Designing a minibinder against a wombat tyrosine phosphatase

The starting design was an 89-residue minibinder with three helices, set against receptor-type tyrosine-protein phosphatase epsilon-like from Vombatus ursinus, or possibly one domain of it. All structures and outcomes here came from prediction, not measurement, and real binding may differ.

Target sequence: MREWFRIQLSPFSLKGYRQKDYFIATQGPLPHTVEDFWRMVWEWKCHTTVMLTEVQEREQEKCFQYWPADGSVTHGEINIEIKSDTISEAISVRDFLVTFNQEKSRPVRQFHFHGWPEIGIPAEGKGMIDLIAAVQKQQQQTGNHPITVHCR

Starting binder: MDRIQRIMVDNMGRQFKRYAKKGDQLAMLVVVIMFMFFEDVYKLYKAGKITKKELIKALRAIDKAFKRVMKEELGYDVNDDEFDRRLRQ

Predicted starting complex, target first:
Amino acid sequence: MREWFRIQLSPFSLKGYRQKDYFIATQGPLPHTVEDFWRMVWEWKCHTTVMLTEVQEREQEKCFQYWPADGSVTHGEINIEIKSDTISEAISVRDFLVTFNQEKSRPVRQFHFHGWPEIGIPAEGKGMIDLIAAVQKQQQQTGNHPITVHCR
Amino acid sequence: MDRIQRIMVDNMGRQFKRYAKKGDQLAMLVVVIMFMFFEDVYKLYKAGKITKKELIKALRAIDKAFKRVMKEELGYDVNDDEFDRRLRQ
């Protein structure tokens, strides 16, 4: 992975606000960086990945398909098994079981948004608002773990 | 949509369009993350857990942190006062 950074925007002085963990912003995996991507997800204990791009559009590759369409794939020491793939017009949701070597597997959910880079005005950006709501719901259900967000 | 939520959303849209025009995907991604924090504190306000004044203070703090991240990680000087101006009205 050539570039990633942590993002923490929680307000320090807000009474009663539980400080959330951070987001990891990164570019989309490429064939030569996919192992580093999954290692990052594992090492930072991410349970959620947000994908804001497509694999390919108009003959140009935007992001490597870093997950298996069915069954499993291994990248380095990390095995990724797809457990479900719910395709929809705005957001596809994929559940993975991610295993590093002989350690206990972890579930990772991917939210794949198909409207990027649509202009995100809320009256016209309902898909983005729906994505944000789904990610927040996932975070409430799985605990306060870092979230990986990537573009192309 | 109430007035504060519209101000939040208009800010997201304005920032998103700015970096979409530049073709900077990472900057656009940081804008989305900023809005996730906005929505988080807005939910507390709608649930009655914080006051309107506390919400506005939190939104301004998130905006300041956003500007810091944009400068430090991506090199952008975000000189947009519209969000603060509308929140003070």

Helix 2 made most of the interface, laying hydrophobic side chains across target strand residues F5, I7, F23, A25 and V149 and against the helix bearing M128 and I132. Helix 1 reached target W116 and I119, while helix 3 covered target F5, L9, P11 and L14. Each variant was made from the running best and compared with it, and all substitutions were in the binder.

1. M12P replaced a helix 1 methionine that grazed target M128. Predicted binding weakened relative to the running best, the starting design. The proline had no stable target contact, the pose shifted, and helix 2 lost contacts with target R152, V149 and L14. Proline lacks the backbone NH a helix needs, so it probably distorted helix 1.

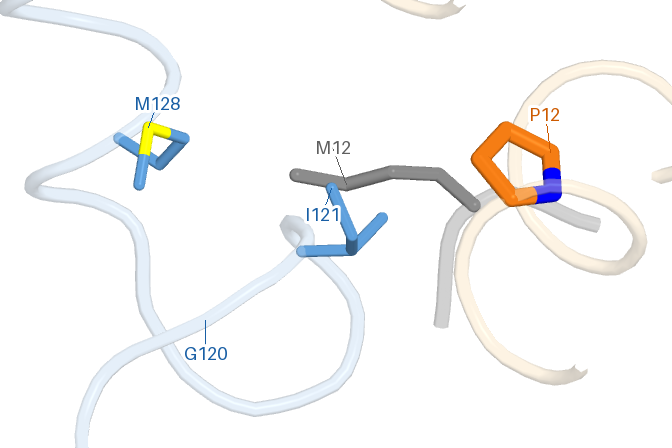
M12P near target G120, I121 and M128, with the old side chain gray, the new one orange and target residues blue. Only one of the repeated predictions is pictured each time, with dashes for its possible hydrogen bonds; the discussion ignores those that don't recur across predictions.

2. K17R exchanged a helix 1 lysine that rested against target I119. The substitution was classed as neutral for predicted affinity and was not kept. Arginine lay against target I121 instead, and binder V32 picked up target L52. One long, positive side chain apparently served as well as the other.

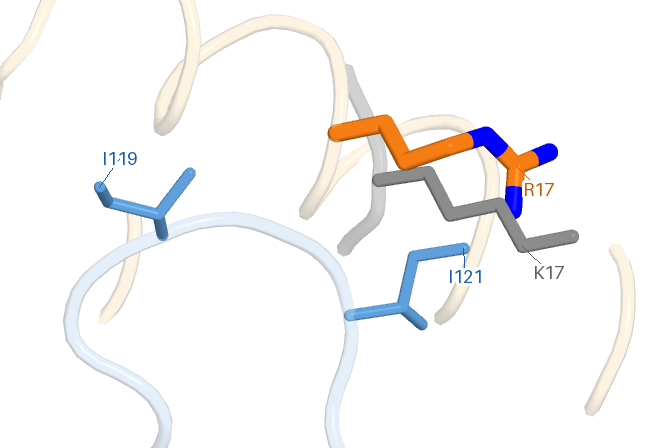
K17R with target I119 and I121.

3. D40N removed the charge from a helix 2 aspartate that touched target Y17 and formed a salt bridge with target K20. Modelled binding held steady, and the running best stayed. Asparagine only brushed target Y17, I132 and Q136, while binder F35 gained target M128 and I129. Either the salt bridge contributed little or the new packing offset its loss.

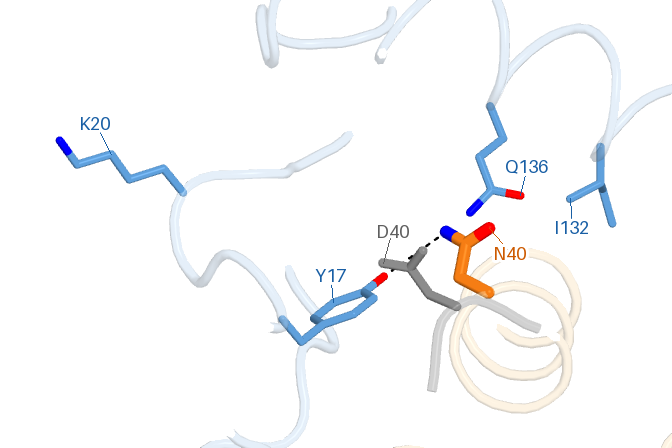
D40N with target Y17, K20, I132 and Q136.

4. L26E put an acid in place of a helix 2 leucine that contacted target F5, T26, Q27 and C151. The predicted verdict was a roughly equivalent binder, which was not adopted. Glutamate retained only target F5. Its methylenes may have covered that ring adequately, suggesting that leucine's other contacts were dispensable.

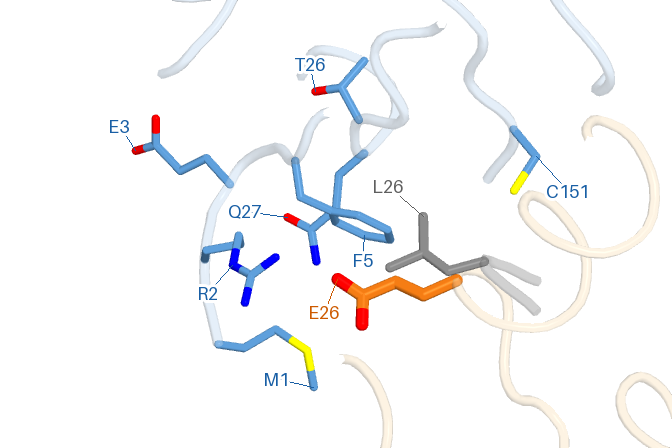
L26E with target F5, T26, Q27 and C151 among the surrounding residues.

5. E73G stripped the side chain from a helix 3 glutamate that leaned on target F5. Expected affinity was sharply lowered. No reliable pose emerged, so the new contacts could not be read. Glycine offers nothing to cover an aromatic ring and also makes helices floppier, and either could have been responsible.

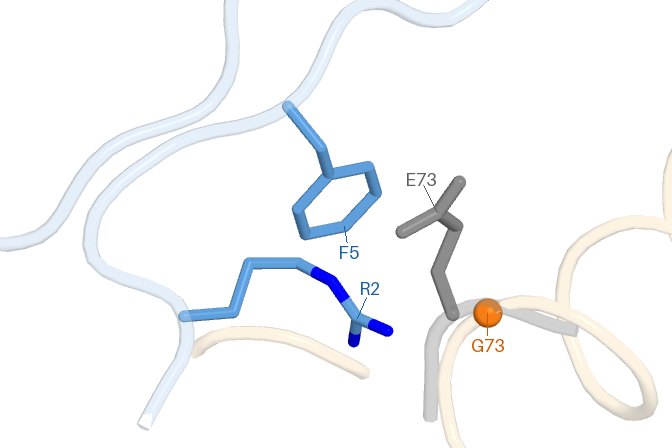
E73G beside target R2 and F5.

6. F16Q/M28L changed a helix 1 phenylalanine touching target W116 and a helix 2 methionine touching target W116 and P117. Predicted binding was essentially unchanged, and the pair was left behind. Both new residues still met target W116, although L28 did not reach target P117. This patch seemed not to require an aromatic ring at binder position 16, at least alongside M28L.

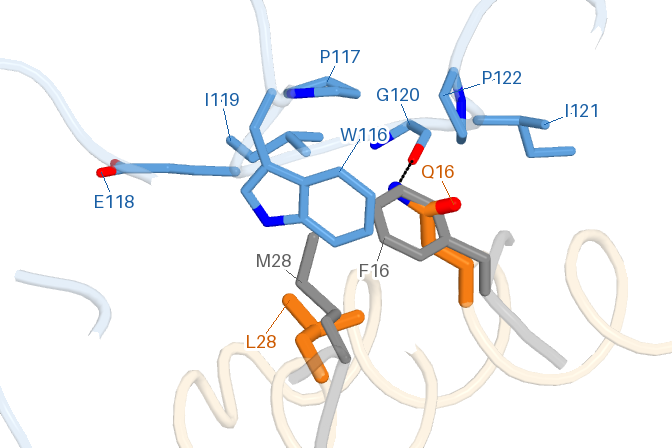
F16Q/M28L beside the target stretch from W116 to P122.

7. D40G/I50L altered the aspartate that met target Y17 and K20, together with a loop isoleucine on target L14. The pair was classed as reducing predicted affinity. L50 kept target L14, but G40 merely skimmed target Q136, and binder V41 lost target L14. Since D40N had been tolerated, the lost charge alone was an unlikely cause. Glycine may have loosened helix 2, though I50L could also have contributed.

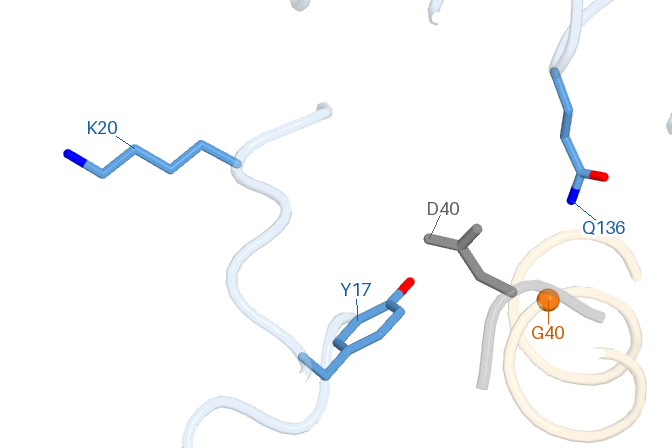
D40G with target Y17, K20 and Q136.

8. F16Y/E73R added a hydroxyl to the phenylalanine on target W116 and reversed the charge of the glutamate on target F5. Modelled binding improved, and this variant became the running best. Y16 packed against target W116 and P117, hydrogen bonding to W116 and to the P117 backbone. R73 still covered target F5, and helix 2 gained target E3, L52 and M128 while losing C151. Tyrosine plausibly helped by adding polar anchoring to ring packing, but neither substitution was tested alone.

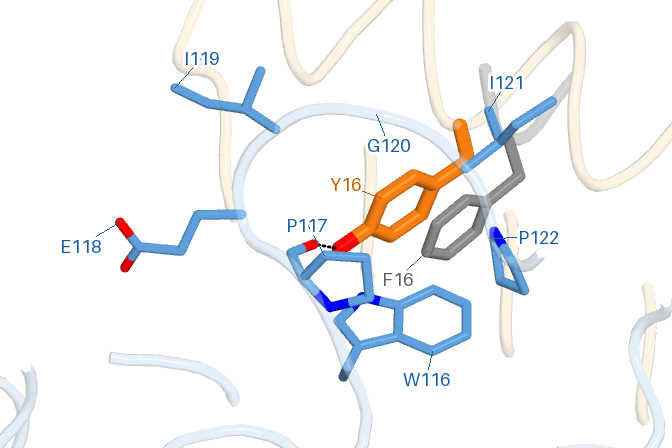
F16Y beside target W116, P117 and their neighbours.

9. L74I swapped a helix 3 leucine on target F5 for its isomer. The prediction was an impaired binder relative to F16Y/E73R. Isoleucine still touched target F5, and binder L26 lost target E3. Those contacts explained little, though isoleucine branches next to the backbone and may have sat less comfortably in the helix.

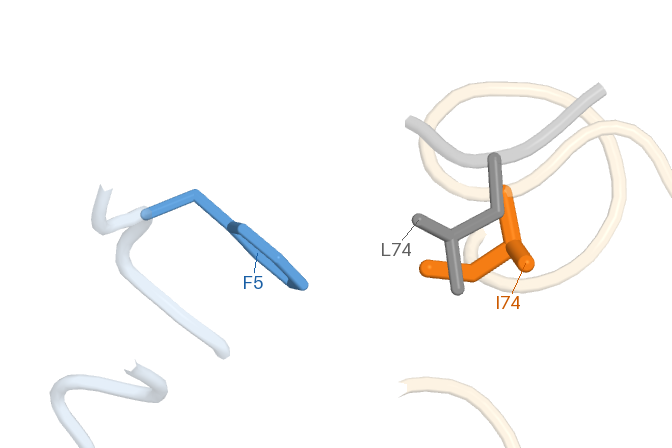
L74I against target F5.

10. M12Q/M36F replaced the methionine now packed against target M128 and a helix 2 methionine nestled among target F23, V50 and I132. Expected affinity was lowered. The binder adopted a different pose, with Q12 just reaching target Q8 and F36 lying among target F5, L52, W116, V149 and C151. A rigid ring may not have fitted where flexible methionine had, but losing the hydrophobic M12 could also have mattered.

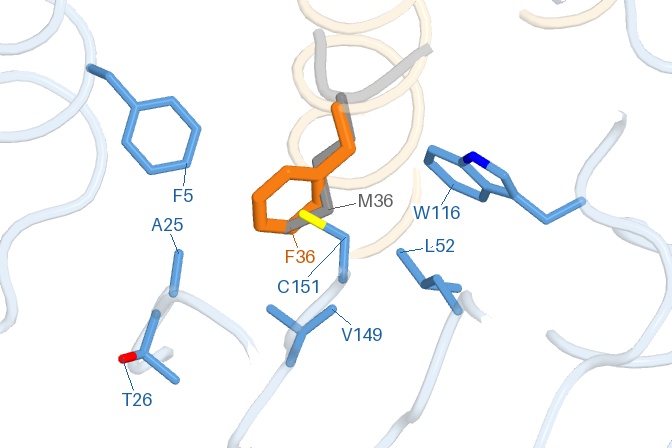
M36F with target F5, L52, W116, V149 and C151, the old binder overlaid on the new pose.

11. Q5N/V32L shortened a helix 1 glutamine that grazed target I129 and enlarged a helix 2 valine touching target L52, W116 and M128. Predicted binding weakened greatly. In a different pose, N5 had no lasting target contact and L32 sat against target F5 and F23. Crowding at the central position 32 seemed the likelier cause, although the two changes were not separated.

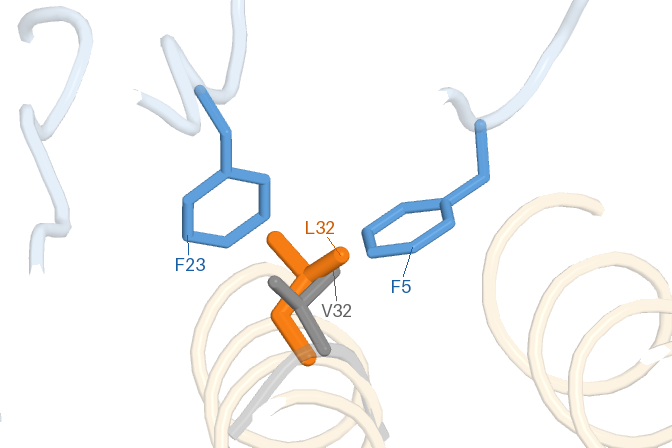
V32L with target F5 and F23, the old binder overlaid on the new pose.

12. V30A trimmed a helix 2 valine that contacted target F5 and I7. It was classed as neutral for predicted affinity and was not carried forward. Alanine hardly reached target I7, but binder L26 gained contact with target F5, perhaps making up for the missing methyl groups.

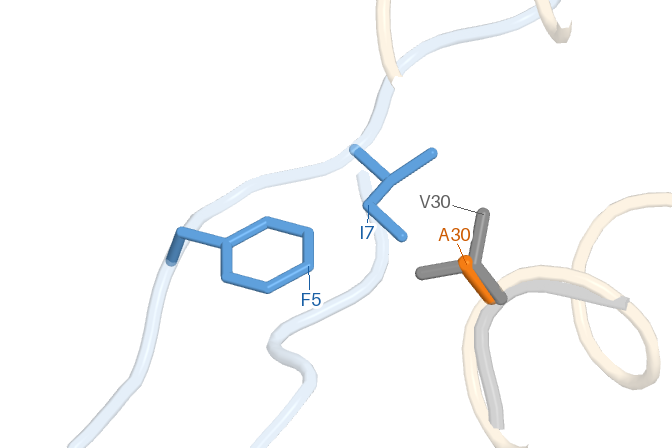
V30A with target F5 and I7.

13. I33L moved a branch in the helix 2 isoleucine seated on target I7, F23 and V149. Modelled binding worsened markedly. Leucine touched the same residues, while binder M12, L26 and F37 lost target M128, E3 and K20, respectively. The local contacts did not explain so large a drop. Isoleucine's exact shape may have set how the helix rested on the strands.

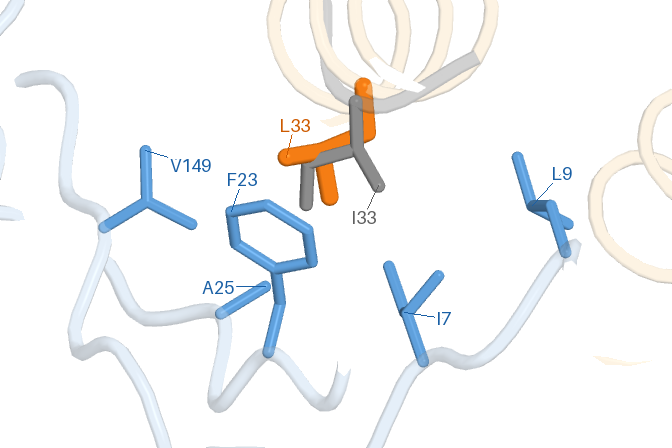
I33L with target I7, L9, F23, A25 and V149.

14. L29A cut back a helix 2 leucine touching target A25, L52, V149 and H150. The predicted verdict was an improved binder, and L29A joined F16Y/E73R in the running best. Alanine kept target A25 and V149. Binder Q5 gained target I129, M12 gained target W116, and Q25 hydrogen bonded to the backbone of target R152, although Y16 lost its bond to the target P117 backbone. The smaller side chain probably let the binder settle more snugly.

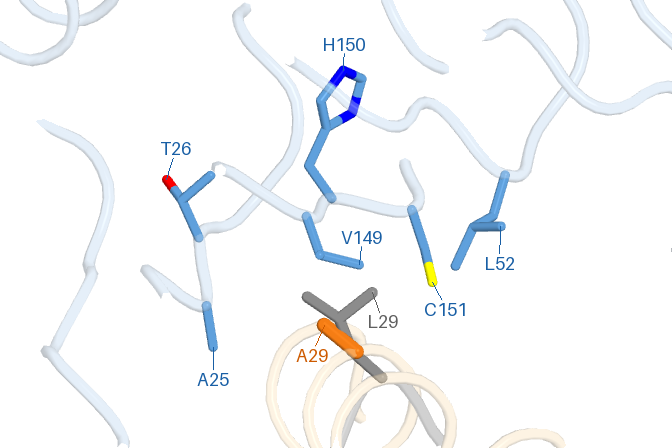
L29A with target A25, L52, V149 and H150.

15. M1L/L26Y changed the first residue, which brushed target I129, and the leucine now spanning target E3, F5, A25, T26 and Q27. Expected affinity was greatly lowered relative to F16Y/L29A/E73R. L1 packed against target I129, and Y26 hydrogen bonded to the target E3 backbone. However, binder V32 and M36 lost target V149, and binder V69 lost target F5. The bulky ring may have propped helix 2 away from the strands, though M1L's share was unknown.

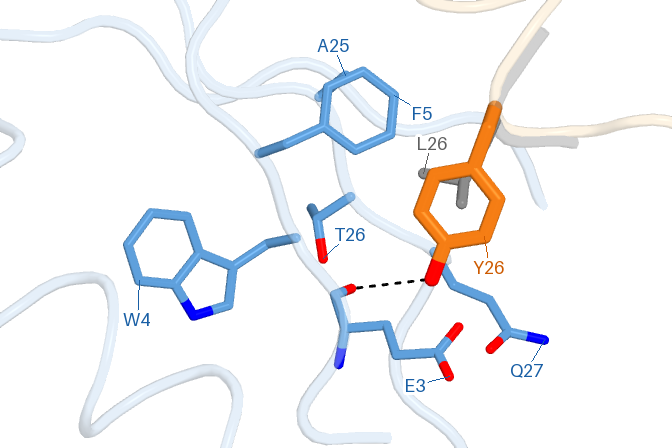
L26Y with target E3, F5, A25, T26 and Q27.

16. M34S/M36D replaced two helix 2 methionines, the first grazing target L9 and the second packed among target F23, V50, I132 and V149. Predicted binding weakened severely. In a different pose, S34 skimmed target M128, while D36 touched target L52 and formed a salt bridge with target R2. Burying a carboxylate in methionine's greasy pocket would be costly, which made M36D the likelier cause, though it was not tested alone.

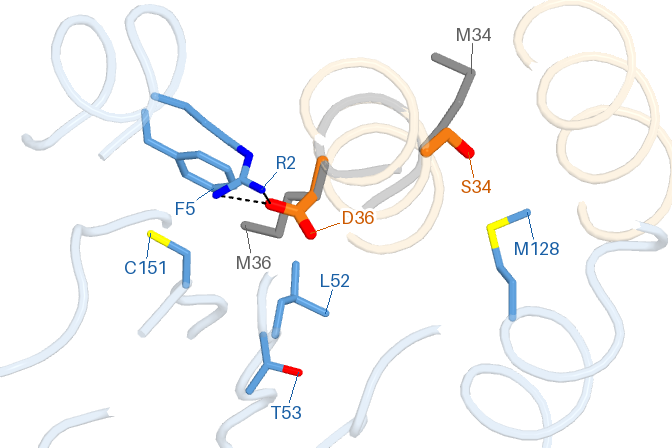
M34S/M36D with target R2, L52 and M128, the old binder overlaid on the new pose.

The best design overall was F16Y/L29A/E73R. It was predicted to bind far better than the start, with a confidently modelled interface.

Final binder: MDRIQRIMVDNMGRQYKRYAKKGDQLAMAVVVIMFMFFEDVYKLYKAGKITKKELIKALRAIDKAFKRVMKERLGYDVNDDEFDRRLRQ

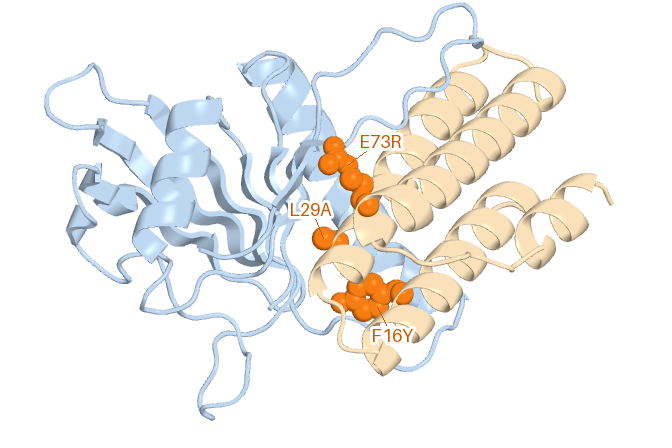
The final complex, with the target pale blue, the binder pale orange and side chains that differ from the start as orange spheres.

For this target, the predictions favored a closely fitted hydrophobic face on binder helix 2: small alanine at 29 over target A25 and V149, valine at 32 by target L52, isoleucine at 33 on target I7 and F23, and flexible methionine at 36 by target V50 and I132. Binder F35 and F37 flanked this core but were never varied.

Around it, the predictions favored methionine at binder position 12 near target M128, tyrosine at 16 on target W116, and a long side chain at 73 with leucine at 74 over target F5, although Y16 and R73 were only tested together. Binder position 40, near target Y17 and K20, accepted aspartate or asparagine, and positions 17, 26, 28 and 30 also allowed some latitude.

The modelled results argued against proline or glycine at the helical sites tried, and against assuming that leucine and isoleucine are interchangeable. With less certainty, because these came in pairs, they also disfavored extra bulk at binder positions 26, 32 and 36, and a charge at 36.